# Fitting a minibinder to a DUF507 protein

The starting design is an 89-residue minibinder with four helices. It lays its first and fourth helices against a largely helical surface of its target, a DUF507 family protein from Nitrospirota.

Target sequence: MMLSDDKVSHLSHIVVTGLKTKKLVKLIADEPAIRKTIKSILTAHLNVWQDVDAAVRKKVKSLKKGLTEGTQEWDIMYRKFFEEESARRGGTFT

Starting binder: SVLAINSVLAKVMAEINLDEVEGKEGDPKARKLAKQARKIRKAYEEGSDTEEGMKRVEKELKKAMKNWSPENLKLFDSLQKALRKLVRQ

Predicted starting complex, target first:
């Protein structure tokens, strides 16, 4: 997943606006806290995704030089290694 | 309520999925994800302020989740847990 800072801000706005229109604003202690928490979660997942993507691309290239991105063989290797690398870095899901 | 949270997060995940598949329209899996994301977006925009509307959005969300990556499932779970804590009654 690749998200810009602008996209992260937009997604957090969707959450706040949606909760307000569904009458959850009274139940929400602090709108800025919601924005901050959502942005933090999205940013953390973006950073992990970028690190995993980079590591996986290195691994695919090291195992078979010349394999072109977008081919079926590349996609199969990429997806397999992405899941493995994600699990390795995530450890226990909580 | 959880229904309202899931409805809002369904919209968020739809926009993330559409962004992730941009430029990948040749890939059948990407096209399926985009189609499901657009169904969520449409359901959300057509009326998600009523319980009936939010149930329609959640129905599309549950269908789409079956095809999400483990990473997107983890993201959804993290967002949902955080919002449930922040929206306590």
């Amino acid at each position: 997943m690749m998200l810009s800072d602008d996209k992260v801000s937009h997604l957090s706005h969707i959450v706040v606006t949606g909760l307000k229109t569904k009458k959850l604003v009274k139940l929400i202690a602090d709108e800025p806290a919601i924005r901050k928490t959502i942005k933090s979660i999205l940013t953390a997942h973006l950073n992990v995704w970028q690190d995993v993507d980079a590591a996986v691309r290195k691994k695919v290239k090291s195992l078979k030089k010349g394999l072109t991105e977008g081919t079926q063989e590349w996609d199969i290797m990429y997806r397999k290694f992405f899941e493995e690398e994600s699990a390795r870095r995530g450890g226990t899901f909580t | 309520s959880v229904l309202a949270i899931n409805s809002v997060l369904a919209k968020v995940m739809a926009e993330i999925n559409l962004d992730e598949v941009e430029g990948k329209e040749g890939d059948p899996k990407a096209r399926k994800l985009a189609k499901q994301a657009r169904k969520i977006r449409k359901a959300y925009e057509e009326g998600s302020d009523t319980e009936e509307g939010m149930k329609r959005v959640e129905k599309e969300l549950k269908k789409a989740m079956k095809n999400w990556s483990p990473e997107n499932l983890k993201l959804f779970d993290s967002l949902q847990k955080a919002l449930r804590k922040l929206v306590r009654q």

On helix 1, binder Val8, Val12 and Ile16 cover a patch around target Leu11, Ile14 and Val15. On helix 4, binder Leu75, Leu79, Leu83 and Leu86 follow a hydrophobic strip that includes target Ile34, Ile38, Ile41 and Leu42. The loops add salt bridges, from binder Asp27 to target Arg79 and from binder Asp49 to target Lys22.

All structures here are computed, and each outcome reflects a predicted interface score rather than a measured affinity. Every variant is built from the running best and compared with it.

## Along helix 4

What happens when binder helix 4 takes Leu83Tyr and Leu86Gln together? The variant ranks far lower than the starting design and is dropped. Binder Leu83 touches target Val15 and Ile38, whereas the tyrosine keeps only Val15. Binder Gln86 leaves the leucine's partners, target Ile34 and Thr37, for Ile28. Losing hold of the hydrophobic strip is a likely cause, though the blame cannot be divided between the substitutions.

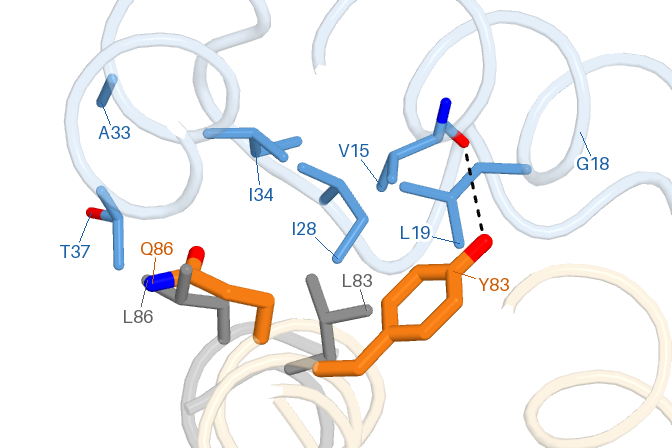
Leu83Tyr and Leu86Gln, with old side chains in gray, new ones in orange and target residues, including Val15, Ile28, Ile34 and Thr37, in blue. Throughout, dashed lines are the polar contacts of just the one model drawn; the text follows the consensus of the predictions, so the two can differ.

How does Glu71Leu, near the other end of that helix, fare? It ranks higher and becomes the running best. The glutamate lies against target Phe82 and hydrogen-bonds to Ser86. Leucine gives up that bond but stays beside target Ser86 and reaches Val48. This largely nonpolar neighborhood probably suits a hydrocarbon better than a carboxylate, which is costly to pull out of water. Elsewhere, binder Asp19 gains a salt bridge to target Lys7.

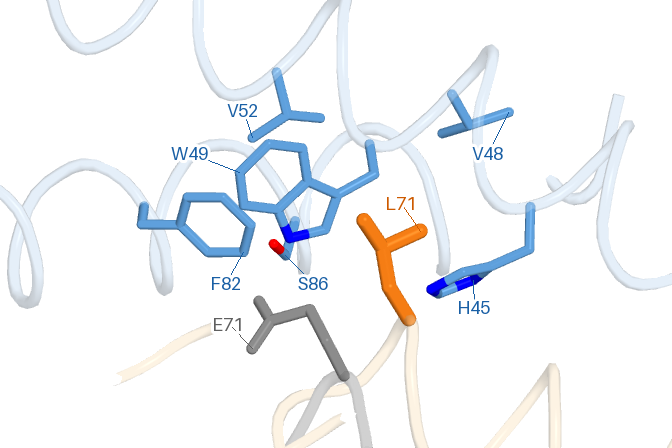
Glu71Leu among target His45, Val48, Trp49, Phe82 and Ser86.

## The rim and the hydrophobic strip

What about Gly23Arg in a binder loop, paired with Tyr44Leu in helix 2? The ranking is about the same, and neither is kept. The old residues only graze the target, binder Gly23 at target Asp75 and binder Tyr44 at target Gly18 and Lys22. Neither replacement finds a lasting partner, so there seems to be little at stake.

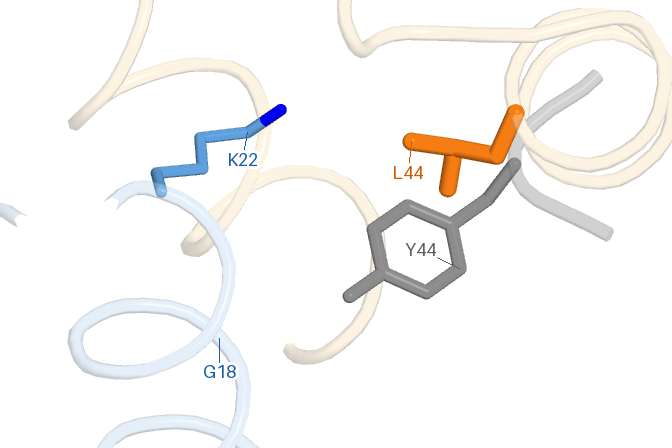
Tyr44Leu beside target Gly18 and Lys22.

Do Val2Asp, at the binder's N-terminus, and Asn17Gly, in helix 1, make a difference? The pair is predicted to boost binding, and both are carried forward. Neither position has a consistent target contact before or after. Farther away, binder Leu83 gains target Leu19 while binder Val12 loses target Ile14. The contacts do not clearly explain this gain.

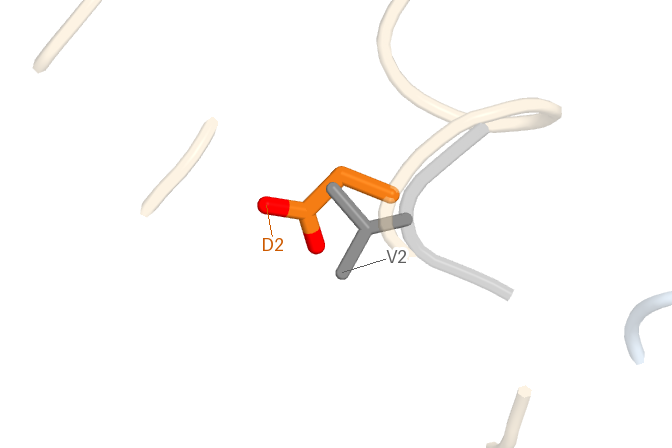
Val2Asp, with no target residue near enough to draw.

What does Ala4Ser do at the start of binder helix 1? It leaves the score essentially level, so alanine stays. Both side chains sit against target Lys22 and Val25, although binder Val8 loses touch with that lysine in the variant. Serine adds only a hydroxyl, and is apparently small enough to fit the same space.

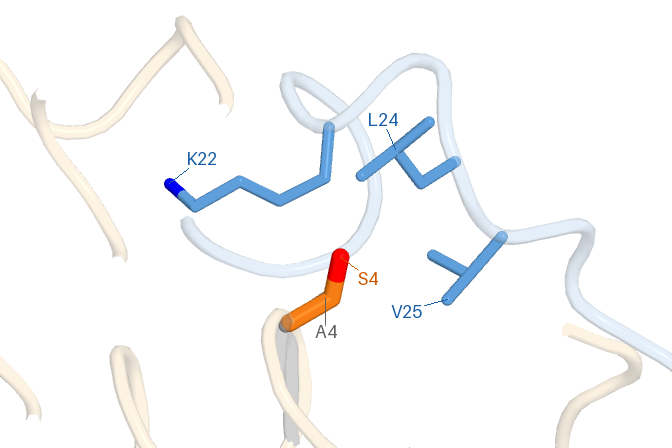
Ala4Ser next to target Lys22, Leu24 and Val25.

How does Leu83Tyr behave alongside Arg88Met in the binder's tail? This variant is far inferior by the score and is discarded. The tyrosine keeps target Val15 and Leu19 and hydrogen-bonds to the Val15 backbone, but again loses Ile38. Binder Met88 gives up the arginine's backbone hydrogen bond with target Lys26 and its contact with Ile28. Two steep falls now share Leu83Tyr, suggesting that a large polar ring fits poorly here, although neither variant tests it alone.

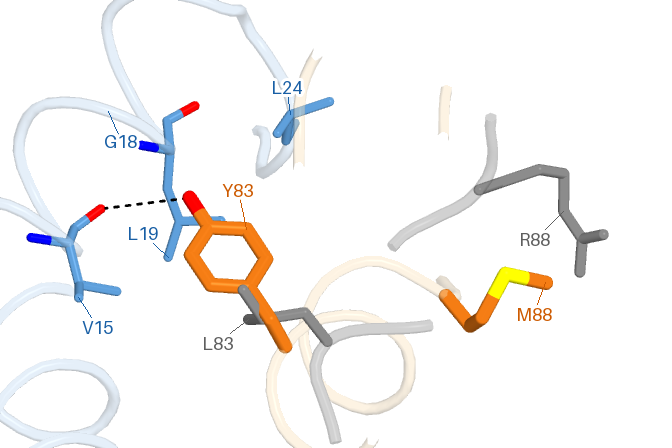
Leu83Tyr and Arg88Met, with the old binder overlaid on the new pose and target Val15, Gly18, Leu19 and Leu24 drawn.

Back on binder helix 1, what comes of Ala4Leu? It ranks lower and is not adopted. Leucine retains target Lys22 and Val25 and adds Leu19. However, binder Val8 loses target Leu19 and Lys22, and binder Asp49 loses its hydrogen bond to target Thr21. The larger side chain seems to win its contact at a neighbor's expense.

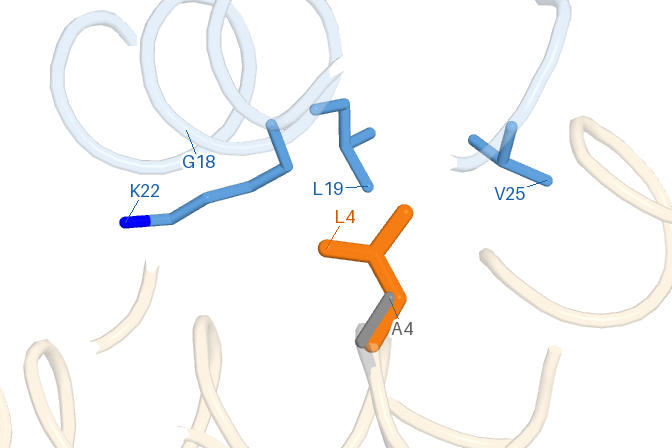
Ala4Leu with target Gly18, Leu19, Lys22 and Val25.

## The flanks of helices 1 and 4

What if the binder takes Glu20Phe in helix 1 and Asn72Thr in helix 4? Predicted binding hardly moves, and the running best stands. The glutamate only skims target His45 and Trp49, while phenylalanine settles against Met2 and Trp49. Binder position 72 stays at the fringe of target His45. Meanwhile, binder Leu71 trades target His45 and Trp49 for Val52 and Ser86, so the packing may be merely redistributed.

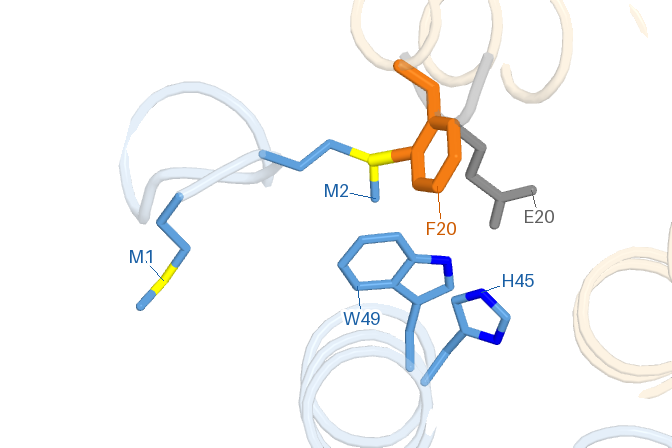
Glu20Phe near target Met1, Met2, His45 and Trp49.

And Ala4Ile, which puts a beta-branched side chain on binder helix 1? It is predicted to diminish binding, so alanine remains. Isoleucine keeps target Lys22 but exchanges Val25 for Leu24. Binder Met54 loses that same Leu24, binder Val8 loses target Leu19, and the hydrogen bond from binder Asp49 to target Thr21 disappears. With serine tolerated and both larger residues penalized, size looks like the constraint.

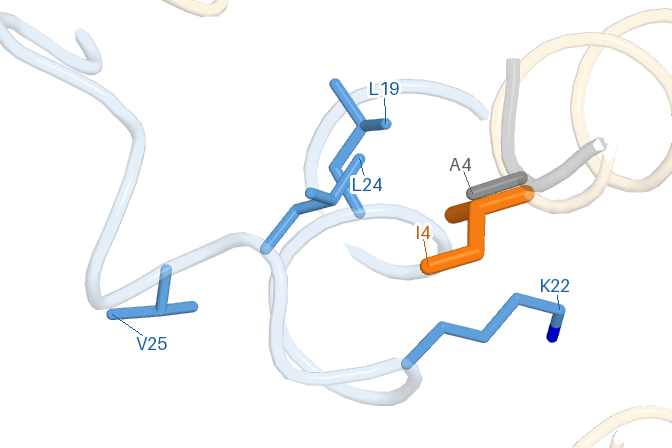
Ala4Ile with target Leu19, Lys22, Leu24 and Val25.

Where do Glu25Gln in a binder loop and Ala82Val in helix 4 leave the design? It ranks about where it did, and neither is retained. Binder position 25 only brushes target Asp75 in either form. Valine makes fuller contact with target Thr37 and Ile41 than alanine does, but binder Leu86 loses target Thr37 and its backbone hydrogen bond with Ala29. These effects plausibly cancel.

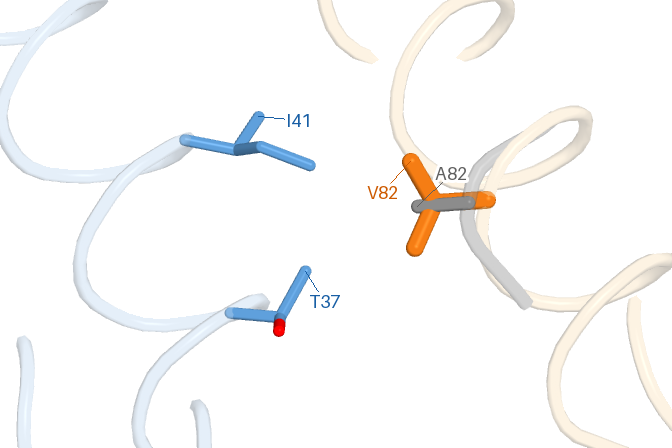
Ala82Val facing target Thr37 and Ile41.

What follows from Ile16Tyr in binder helix 1 together with Lys85Val in helix 4? The pair is inferior by the score and is set aside. Tyrosine preserves the isoleucine's contacts with target Leu3 and Leu11 and adds a hydrogen bond to His45, while binder position 85 remains marginal to target Ile28. The cost may lie farther off, where binder Asp27 loses its salt bridge to target Arg79 and binder Ala4 parts from target Val25.

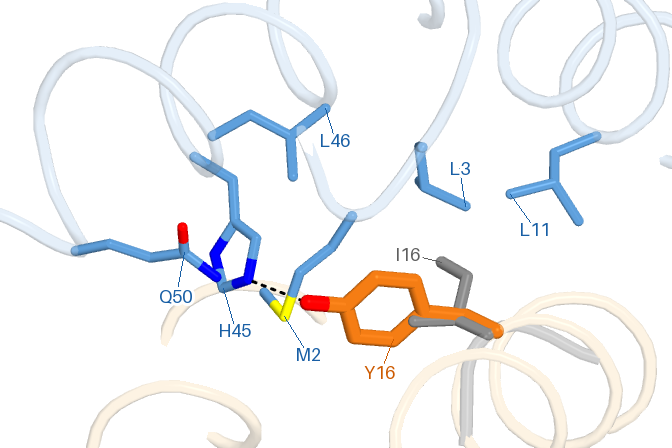
Ile16Tyr, with the old binder overlaid on the new pose, near target Leu3, Leu11 and His45.

How do Leu75Met and Ser78Tyr, both on binder helix 4, compare with the running best? They rank lower and go no further. Methionine holds target Leu42 but drops the leucine's contact with His45. The serine scarcely reaches target Ile41, whereas tyrosine meets Trp49 and Phe93 and hydrogen-bonds to the backbone of Phe93 and Thr94. Yet binder Asp27 again loses its salt bridge, and binder Pro70 leaves target Ser86 and Ala87. Making room for the ring may shift the binder, though the methionine could also be responsible.

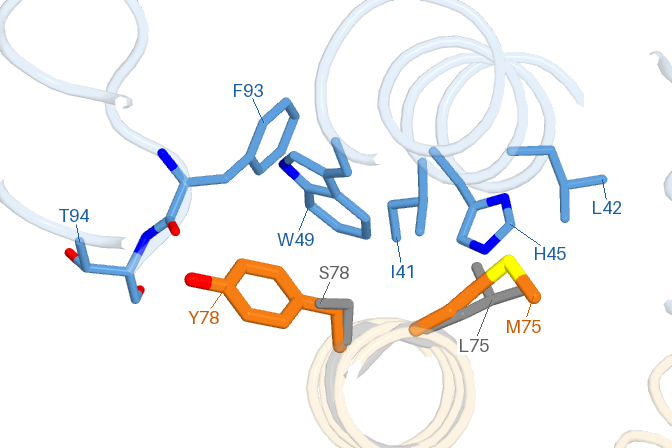
Ser78Tyr and Leu75Met, with the old binder overlaid on the new pose, among target Leu42, His45, Trp49 and Phe93.

## The connecting loops

What is the effect of Ser48Gly, in the loop after binder helix 2? The result is roughly a tie, and serine stays. Serine hydrogen-bonds to target Lys22 through both backbone and side chain, and glycine preserves the backbone bond. Binder Asp49 loses its polar links to target Thr21 and Lys22 but rests against the lysine. Such links may add little, since water competes for them at a protein's surface.

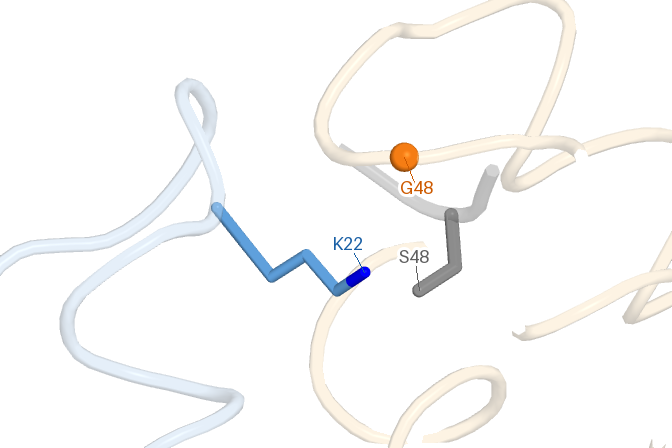
Ser48Gly beside target Lys22.

What about the opposite exchange, Gly26Ser, in the loop after binder helix 1? It scores much the same and is not carried forward. The glycine's backbone hydrogen bond to target Gln72 gives way to a serine hydrogen bond to target Asp75, apparently an even trade.

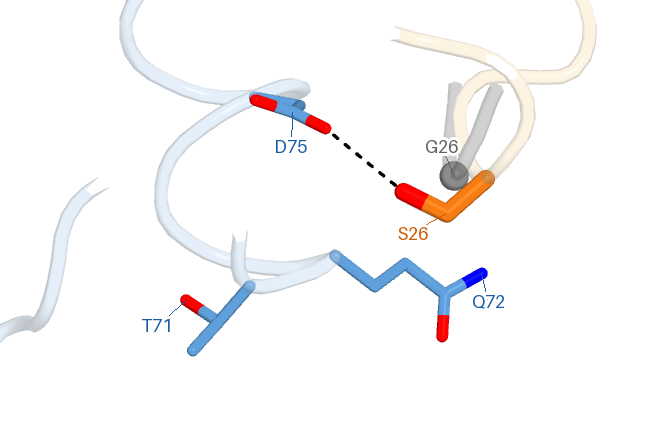
Gly26Ser near target Thr71, Gln72 and Asp75.

## The helical face and the tail

How does the binder respond to Lys11Leu in helix 1 and Pro70Asp at the start of helix 4? The variant is superior by the score and becomes the running best. Both positions keep their partners: binder Leu11 lies on target Ile14, and binder Asp70 on target Ser86 and Ala87. Binder Lys74 also gains target Gly91. Leucine may be a better match for the nonpolar isoleucine, and aspartate often stabilizes the first turn of a helix, but neither can be credited alone.

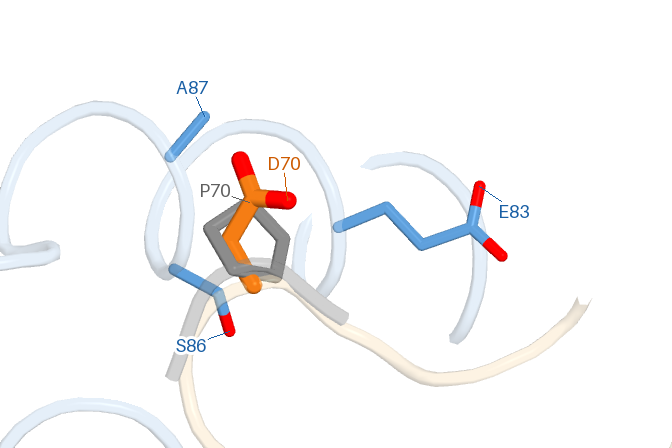
Pro70Asp with target Glu83, Ser86 and Ala87.

What do Val12Phe in binder helix 1 and Met54Gln in helix 3 bring? Predicted binding is about unchanged, so neither is kept. Valine touches only target Leu11, while phenylalanine also reaches Val15, Ile38 and Leu42. Glutamine keeps target Lys22 but loses the methionine's contact with Leu24, and binder Ala4 loses target Val25. The ring seems to fit, with any benefit perhaps offset by those losses.

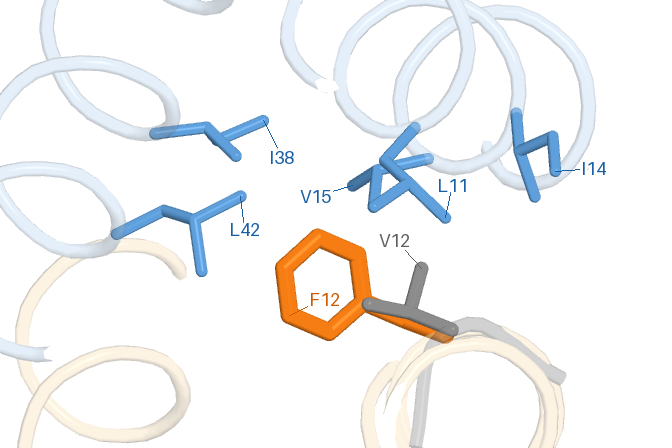
Val12Phe among target Leu11, Val15, Ile38 and Leu42.

How do Ile5Leu in binder helix 1 and Arg88Glu in the tail turn out? They rank about level with the running best, which stays in place. Leucine engages target Leu19 more fully than isoleucine does, while binder Leu83 loses that contact and binder Leu79 loses target Ile38. Glutamate retains the arginine's backbone hydrogen bond with target Lys26 and its contact with Ile28, which suggests that neither depends on a positive charge.

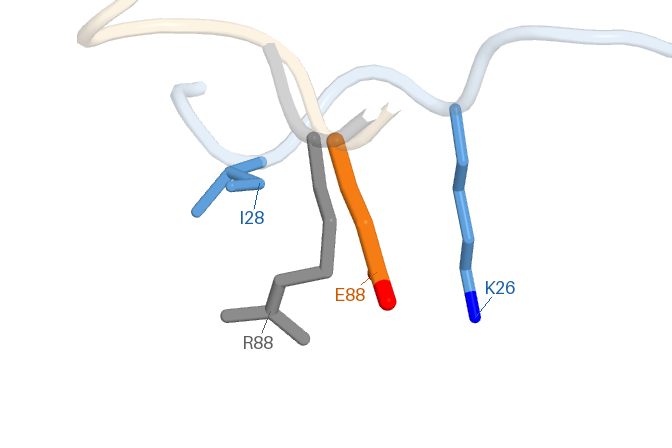
Arg88Glu alongside target Lys26 and Ile28.

## The interface as a whole

The best design overall carries Val2Asp, Lys11Leu, Asn17Gly, Pro70Asp and Glu71Leu. It ranks far higher than the start, and its interface is predicted with confidence.

Final binder: SDLAINSVLALVMAEIGLDEVEGKEGDPKARKLAKQARKIRKAYEEGSDTEEGMKRVEKELKKAMKNWSDLNLKLFDSLQKALRKLVRQ

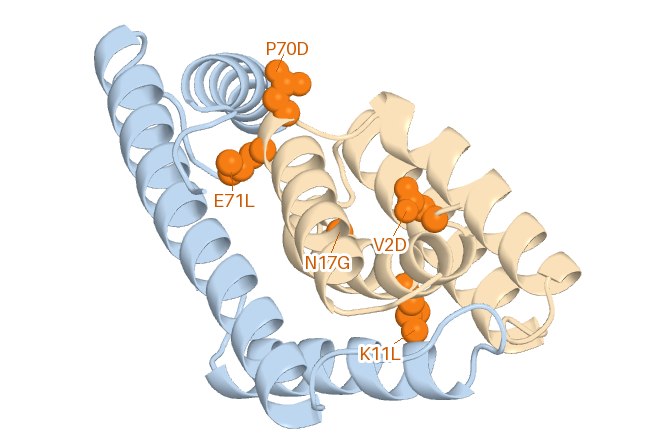
The whole final complex, with the target in pale blue, the binder in pale orange and side chains that differ from the start as orange spheres.

The predictions favor two helices faced with aliphatic side chains. On helix 1, binder Val8, Leu11, Val12 and Ile16 cover target Leu11, Ile14, Val15 and Leu19. On helix 4, binder Leu75, Leu79, Leu83 and Leu86 follow the target strip from Ile34 to His45. Binder Leu71 extends that row to target Val48, Trp49 and Phe82, and its advantage over glutamate is the only gain traced to a single substitution. Binder Leu11 and Asp70 are supported only as a pair, as are Asp2 and Gly17.

Around this core, the favored design sets binder Asp19, Asp27 and Asp49 opposite target Lys7, Arg79 and Lys22, although the last of these salt bridges appears dispensable. Its C-terminal end makes backbone hydrogen bonds with the target loop from Lys26 to Ala29, and either arginine or glutamate seems acceptable at binder position 88.

The predictions also favor keeping binder position 4 small, as alanine or serine, and avoiding leucine or isoleucine there. They argue for caution with tyrosine at binder positions 16, 78 and especially 83: every variant carrying one ranks lower, though always with a second substitution present. On this target, a larger side chain often gains contacts while others are lost, so the modelled preference is for residues that fit without disturbing their neighbors.